Biochemist: The target is the AsnC/Lrp ligand binding domain-containing transcription regulator from Methanobacterium: MSSEEVKENIKLLQERFKSIADITVSYDRYDIIVYNYDEVEDISKFIKEETTIKSWTVLKTKVNPNTEFDWI

The starting binder is a nanobody, numbered sequentially: DVQLVESGGGLVQAGGSLRLSCAASGFTSYSNRMYWGRQAPGKGREWVSDINGVLGNTYYASSVKGRFTISRDNAKNTLYLQMNNLKPEDTALYYCVKLDVVDGLVPLVWGQGTQVTVSS

Structure prediction before any mutation:
């Protein structure tokens, strides 16, 4: 799995889904970090149909972008 | 062991500039988004800015928009905050933040911070 392939997969996902806060990649595993679960089913379908990603998990964060972090 | 180490803070006159750096090390996975936060004396923590390393998108709190510029050098794994036209209200401990993934949890990783003091 190439560095360019990873960047393209990240780009495709983050451009399309506003709920995605960040994506971390270890080997071929993608951890899709979301603010909320509103788009999870659509994200999973998109990954299967439109990306080269074979292994992923969706995780939720409490980070609230563009207003303030919940740091406590 | 993941670490974030901030530098570049100091004492500066109002209207002046500083450039903060954040060196990231010890991460076992690629993470593409990083954040700057700050905490003024006697106040809560405040989000300042963040950048998406892959898309290049940048976001700013309204209080700093037009004066601060976030950037990232992916080759050096270093985050920057260029602060221009500094005001006494910008006085704070500045720290960088990133999300990590540990055992199915998404903890925040943050550094000890670098002090910025703006005199009038």
């Amino acid at each position: 799995m190439s560095s360019e392939e990873v960047k393209e997969n990240i780009k495709l996902l983050q451009e399309r889904f506003k709920s995605i806060a960040d994506i971390t990649v270890s080997y071929d595993r993608y951890d899709i970090i979301v603010y909320n679960y509103d788009e999870v089913e659509d994200i999973s379908k998109f990954i299967k149909e439109e990306t080269t990603i074979k292994s992923w998990t969706v995780l939720k964060t409490k980070v609230n972008p563009n207003t303030e972090f919940d740091w406590i | 062991d993941v670490q974030l180490v901030e530098s570049g803070g100091g004492l500066v006159q109002a209207g002046g500039s500083l450039r903060l750096s954040c060196a990231a090390s010890g991460f076992t996975s690629y993470s593409n988004r990083m954040y700057w936060g700050r905490q003024a004396p006697g106040k809560g923590r405040e989000w300042v800015s963040d950048i998406n390393g892959v898309l290049g998108n940048t976001y700013y709190a309204s209080s700093v928009k037009g004066r601060f510029t976030i950037s990232r050098d992916n080759a050096k794994n270093t985050l920057y905050l260029q602060m221009n036209n500094l005001k006494p209200e910008d006085t704070a401990l500045y720290y960088c933040v990133k999300l990590d993934v540990v055992d199915g949890l998404v903890p925040l990783v943050w550094g000890q911070g670098t002090q910025v003091t703006v005199s009038s």

Structural biologist: Nothing here is measured; structures and effects on binding are all predictions.

Biochemist: The first round is S31E in CDR1, where the serine hydrogen-bonds to target D22 and rests against T24. Keep or toss?

Structural biologist: Toss; predicted binding is far worse, and no reliable complex emerges. Glutamate may be repelled by target D22.

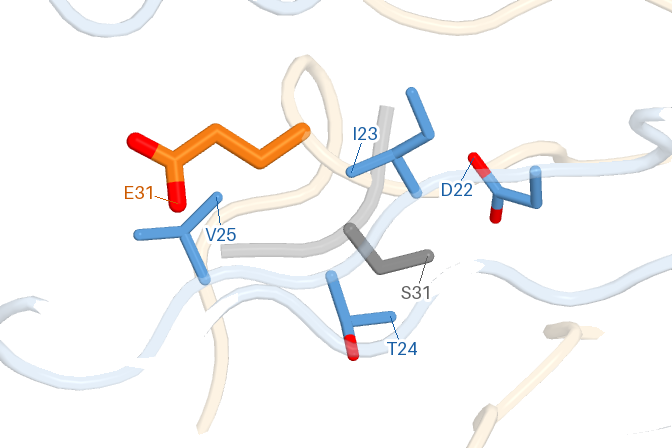
S31E overlaid on the earlier pose near target D22 and T24, with the old side chain gray, the new one orange and target residues blue. Here and below, any dashes link polar atoms that lie close in one sampled model; a bond that most other predictions lack is treated as absent in the text.

Biochemist: Does S31L, replacing the same serine, compromise recognition?

Structural biologist: No, predicted recognition improves, making this the reference, the design we build on. Leucine finds no steady partner, so the gain is unexplained, but serine's hydrogen bond appears dispensable.

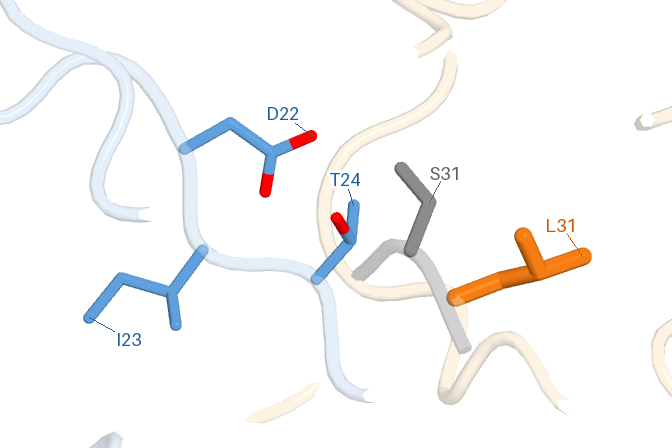
S31L near target D22, I23 and T24.

Biochemist: In CDR1, N32 hydrogen-bonds to target Q14 and D22; in CDR2, G53 has no stable contact. Is N32V/G53S likely to harm binding?

Structural biologist: Yes, it is predicted to be very harmful, leaving no dependable pose. Valine cannot make asparagine's side-chain bonds, though either replacement could be responsible.

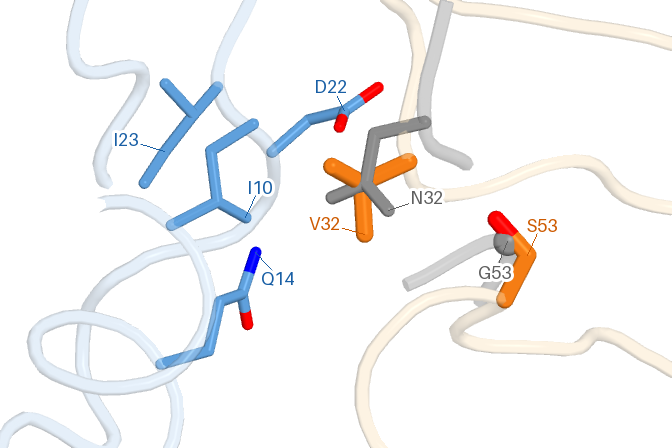
N32V/G53S with target I10, Q14, D22 and I23.

Biochemist: K98 in CDR3 forms a salt bridge with target D22. Would K98N be a stronger or weaker candidate?

Structural biologist: Much weaker, by prediction, with no clear placement on the target. The positive charge facing that aspartate probably matters.

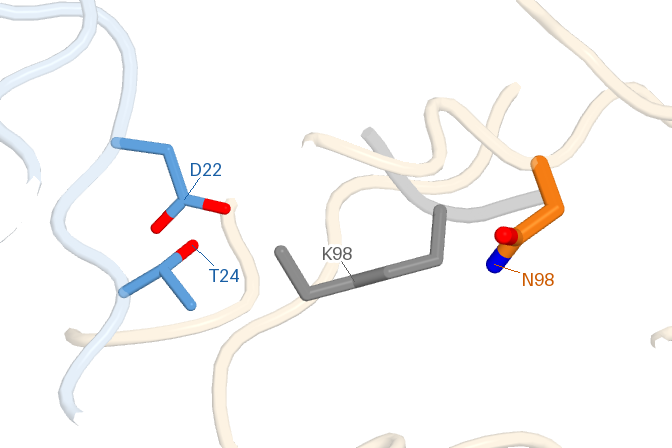
K98N with target D22 and T24.

Biochemist: L108D changes a CDR3 leucine lying against target V63. Keep or toss?

Structural biologist: Toss; modelled binding falls sharply and the pose becomes uncertain. A carboxylate is presumably costly to bury against valine.

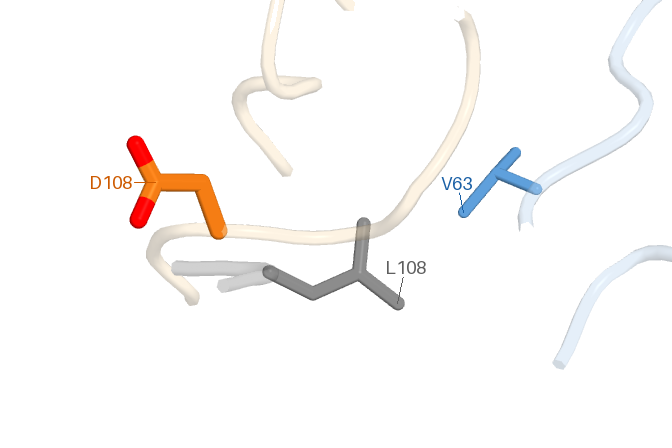
L108D overlaid on the earlier pose beside target V63.

Biochemist: Does N32W, replacing the asparagine bonded to target Q14 and D22, compromise recognition?

Structural biologist: Yes, predicted recognition suffers badly, with no convincing complex. Tryptophan probably cannot reproduce those bonds, and may also crowd the site.

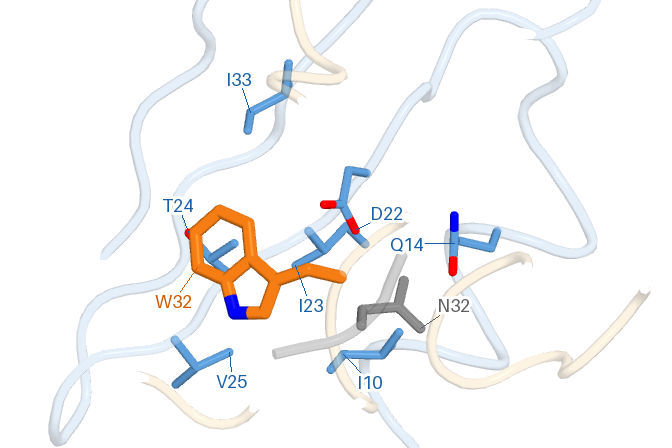
N32W overlaid on the earlier pose among target residues including Q14, D22 and I23.

Biochemist: Is N32A, putting a small side chain beside those same partners, likely to be harmful?

Structural biologist: Yes, severe harm is predicted, and the pose is again unresolved. With both small and large substitutes failing, the missing amide is the likely cause.

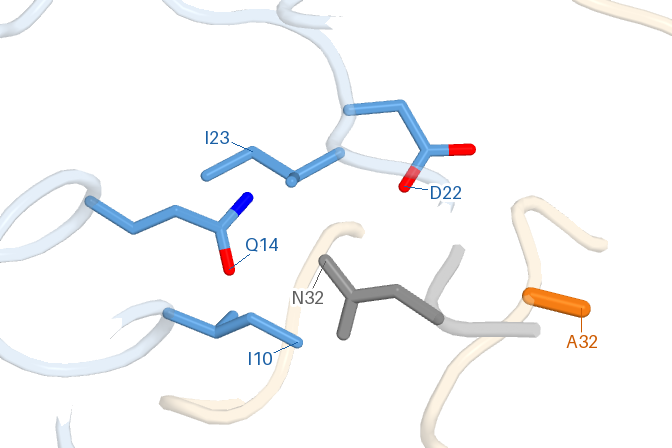
N32A with target I10, Q14, D22 and I23.

Biochemist: In CDR2, N52 hydrogen-bonds to target Q14, while N57 has no steady partner. Is N52E/N57R a stronger or weaker candidate?

Structural biologist: Much stronger in the prediction, and it becomes the reference. Binder E52 makes no lasting contact, but R57 bonds to the backbone of target Q14, plausibly thanks to its longer reach. Binder N32 gains a bond to the backbone of target I23, while binder Y30 loses its backbone bond to target V25. This round cannot apportion the credit.

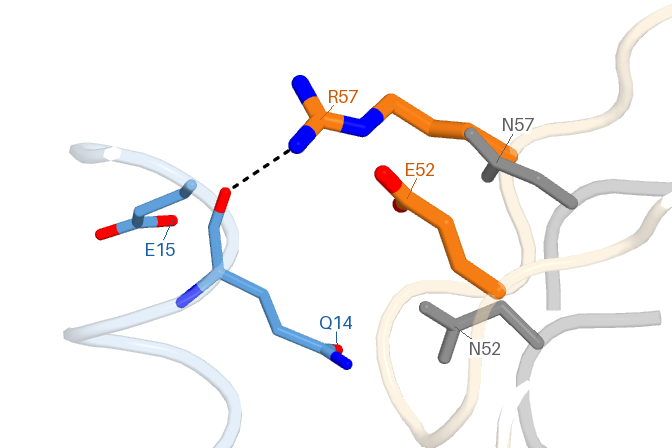
N52E/N57R with target Q14 and E15.

Biochemist: D50Q alters a CDR2 aspartate that just grazes target N66. Keep or toss?

Structural biologist: Toss; computed binding is far worse. Glutamine holds no contact, and packing is lost elsewhere, including binder R33 against target D22. The aspartate may support neighbouring binder side chains.

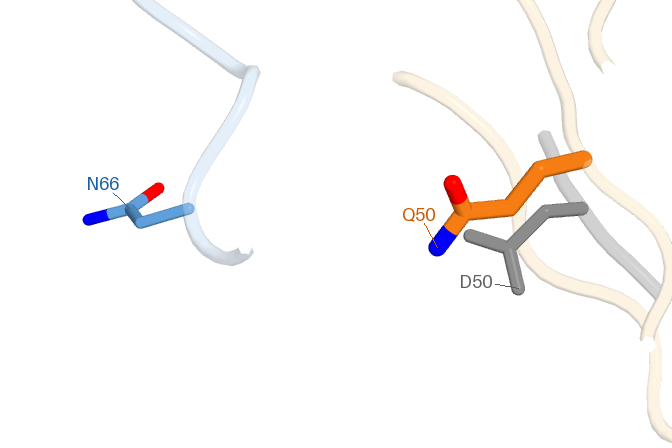
D50Q near target N66.

Biochemist: Y59 in CDR2 brushes target N66, and L99 in CDR3 sits against target I33 and T61. Does Y59F/L99W compromise recognition?

Structural biologist: Yes, predicted recognition drops steeply. Binder F59 has no steady contact, while W99 keeps leucine's partners and adds target D22 and V63. Binder V101 loses target I33, perhaps through crowding, but the two replacements are not separated.

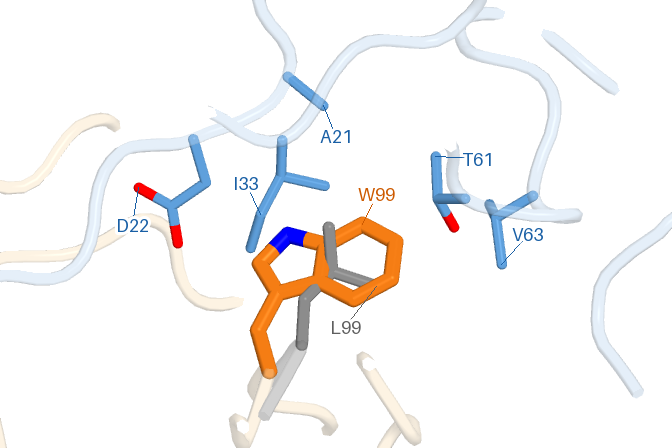
L99W with target D22, I33, T61 and V63.

Biochemist: R33 in CDR1 bonds to the backbone of target A21, lies against D22 and bonds to it through its own backbone. Is R33F likely to be harmful?

Structural biologist: Yes, very harmful in the model, with no trustworthy pose. Phenylalanine lacks the side-chain donors and positive charge that seem to suit this strand.

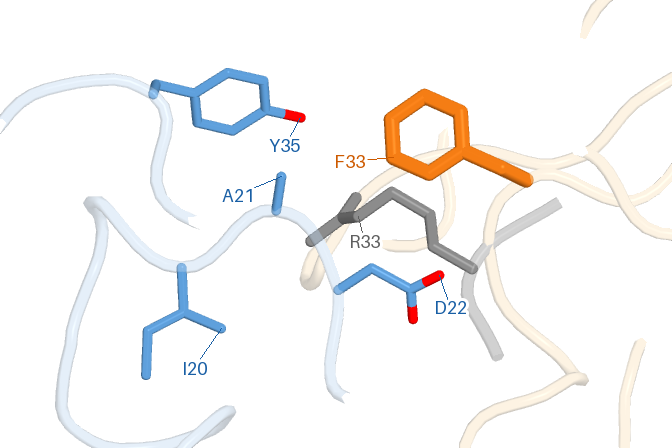
R33F with target I20, A21, D22 and Y35.

Biochemist: G53 in CDR2 lightly contacts target Q14, as G104 in CDR3 does target L59. Would G53S/G104Y be stronger or weaker?

Structural biologist: Far weaker, the prediction suggests, although the tyrosine lies against target T57 and L59. The serine finds no partner. Either loop may need glycine's backbone freedom.

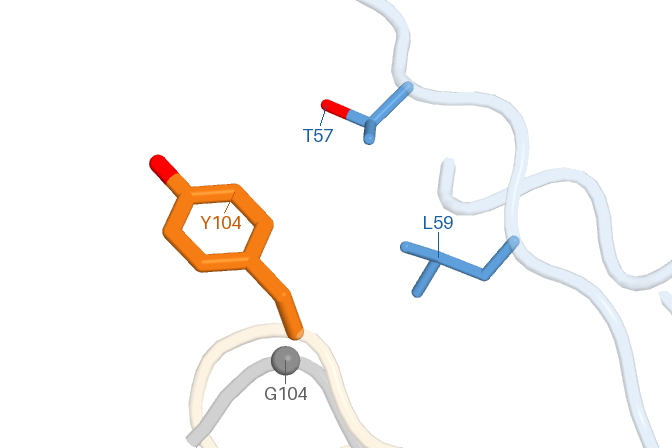
G104Y with target T57 and L59.

Biochemist: L55 in CDR2 rests on the target helix at K11, Q14 and E15, while binder L108 now only skims target V63. L55I/L108K: keep or toss?

Structural biologist: Toss; expected binding is much worse, without a settled pose. Isoleucine's branching might fit the helix poorly, or lysine's charge might be unwelcome near valine.

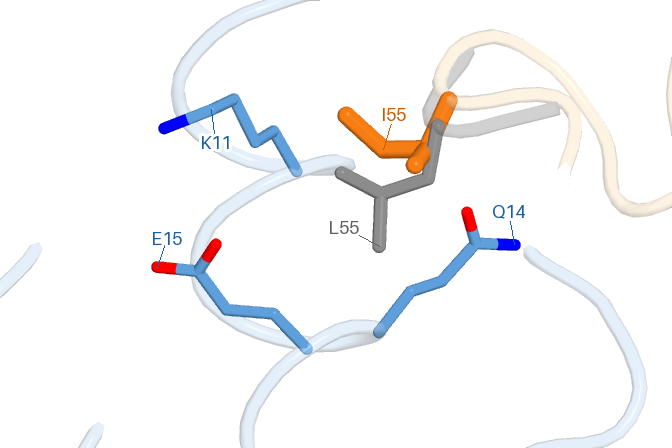
L55I overlaid on the earlier pose beside target K11, Q14 and E15.

Biochemist: Does G104L alone, at the glycine grazing target L59, compromise recognition?

Structural biologist: Yes, predicted recognition is greatly compromised, and the binder cannot be placed reliably. This suggests CDR3 needs glycine's smallness or flexibility there.

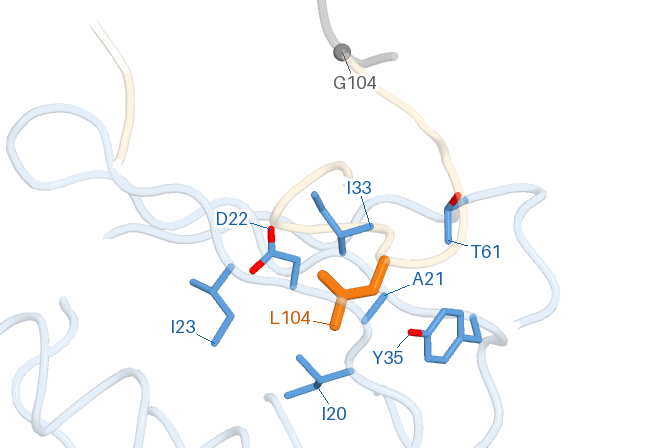
G104L overlaid on the earlier pose, with target residues including A21, I33 and T61.

Biochemist: V106 in CDR3 contacts target I33 and L59. Is V106L likely to be harmful?

Structural biologist: No, it is predicted to be about neutral, so the reference stays. Leucine also reaches target K60 and T61, but binder V101 loses target I33 and L59, perhaps an even trade.

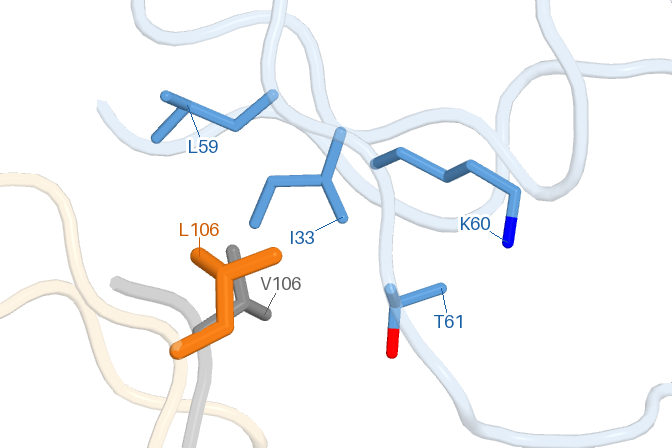
V106L with target I33, L59, K60 and T61.

Biochemist: S29 in CDR1 has no steady target contact in the reference. Would S29I be stronger or weaker?

Structural biologist: Much stronger, by prediction, and it is the new reference. Isoleucine has no stable partner either. Elsewhere, binder R33 gains packing against target A21, framework R45 a backbone bond with target D70, and framework E46 contact with target F69. The effect seems indirect, perhaps through loop shape.

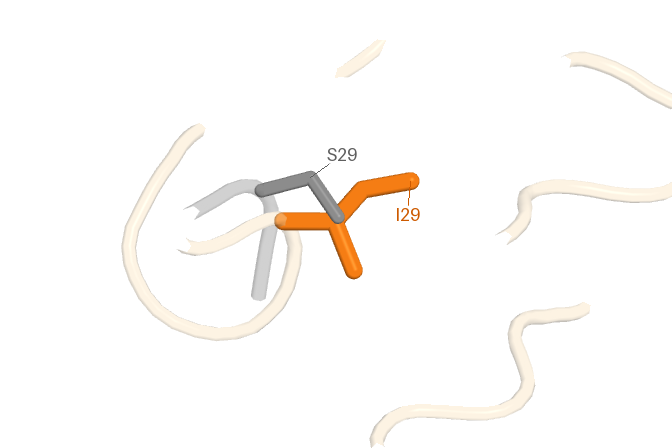
S29I, with no target residue close enough to draw.

Biochemist: R57N replaces the arginine bonded to the backbone of target Q14. Keep or toss?

Structural biologist: Toss; predicted binding worsens. Asparagine makes no steady contact, and binder V54 loses target K11. This isolates a contribution from arginine, probably its reach to the helix.

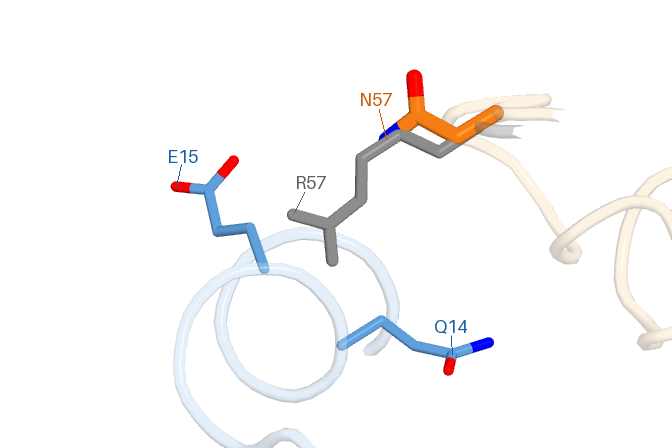
R57N with target Q14 and E15.

Biochemist: Binder R33 now both touches and hydrogen-bonds to target A21 and D22. Does R33Y compromise recognition?

Structural biologist: Yes, severely in the model, which finds no reliable arrangement. Even with a hydroxyl, an aromatic ring seems a poor substitute for arginine's charged tip.

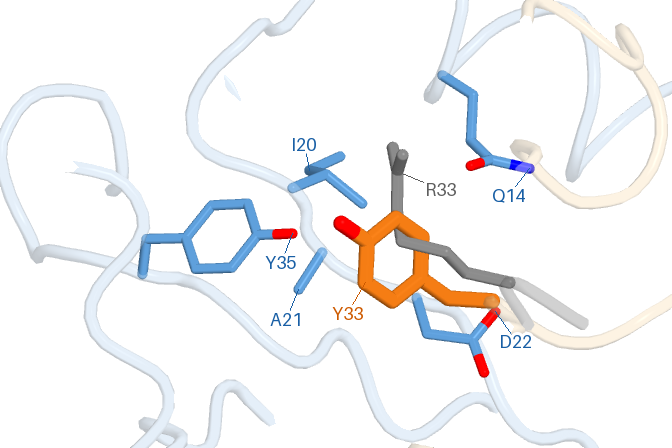
R33Y overlaid on the earlier pose near target A21, D22 and Y35.

Biochemist: In CDR3, L99 contacts target I33 and T61, and V101 contacts target D31, I33 and L59. Is L99I/V101D likely to be harmful?

Structural biologist: Yes, a large loss is predicted, with no credible pose. Aspartate would face hydrophobic residues and the like charge of target D31, though isoleucine's shape could also contribute.

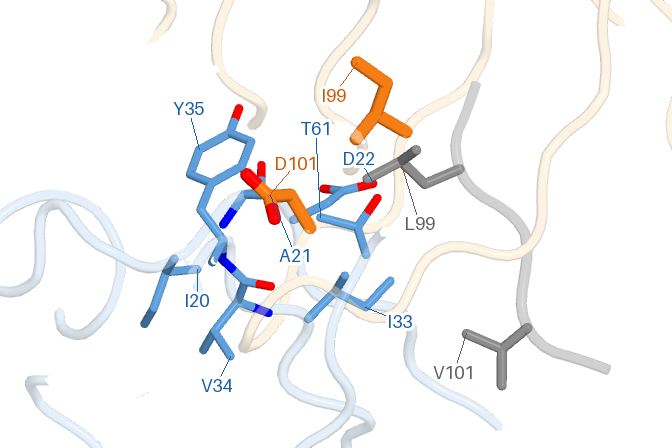
L99I/V101D overlaid on the earlier pose, with target residues including D22, I33 and T61.

Biochemist: Which design ranks best overall?

Structural biologist: The one carrying S29I/S31L/N52E/N57R, with a confidently modelled interface and far better predicted binding than the start: DVQLVESGGGLVQAGGSLRLSCAASGFTIYLNRMYWGRQAPGKGREWVSDIEGVLGRTYYASSVKGRFTISRDNAKNTLYLQMNNLKPEDTALYYCVKLDVVDGLVPLVWGQGTQVTVSS

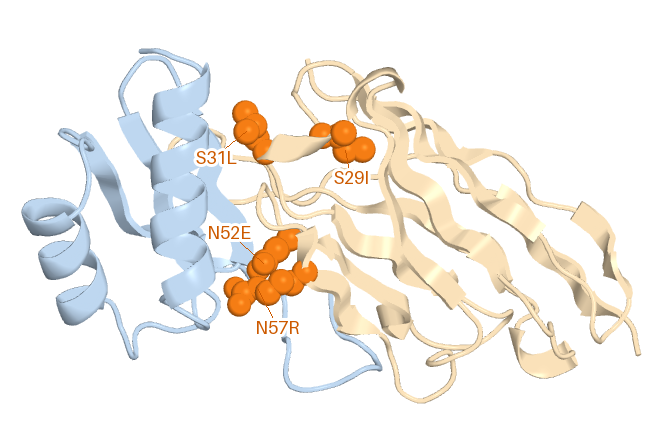
The final complex, with the target pale blue, the binder pale orange and side chains differing from the start as orange spheres.

Biochemist: What does this target want from a binder?

Structural biologist: The predictions favor polar and positive partners around the target strand from A21 to I23: asparagine at binder position 32, arginine at 33 and lysine at 98. Against the target helix, they favor binder R57 reaching the backbone of Q14, alongside the binder's hydrophobic V54 and L55.

Medium-sized aliphatic side chains at binder 99, 101 and 106 cover target I33, L59 and T61, with valine or leucine acceptable at 106. The target's tail, E68 to I72, meets binder residues 45 to 47, V97, L108 and W110, though most of these are never varied. Isoleucine at binder 29 and leucine at 31 are also favored; the leucine ends up against target I10.

The predictions argue against acidic residues at binder 31 or 108, aromatics at 33, and giving up N32, D50, K98 or G104. Extra bulk in CDR3 can add contacts without improving predicted binding.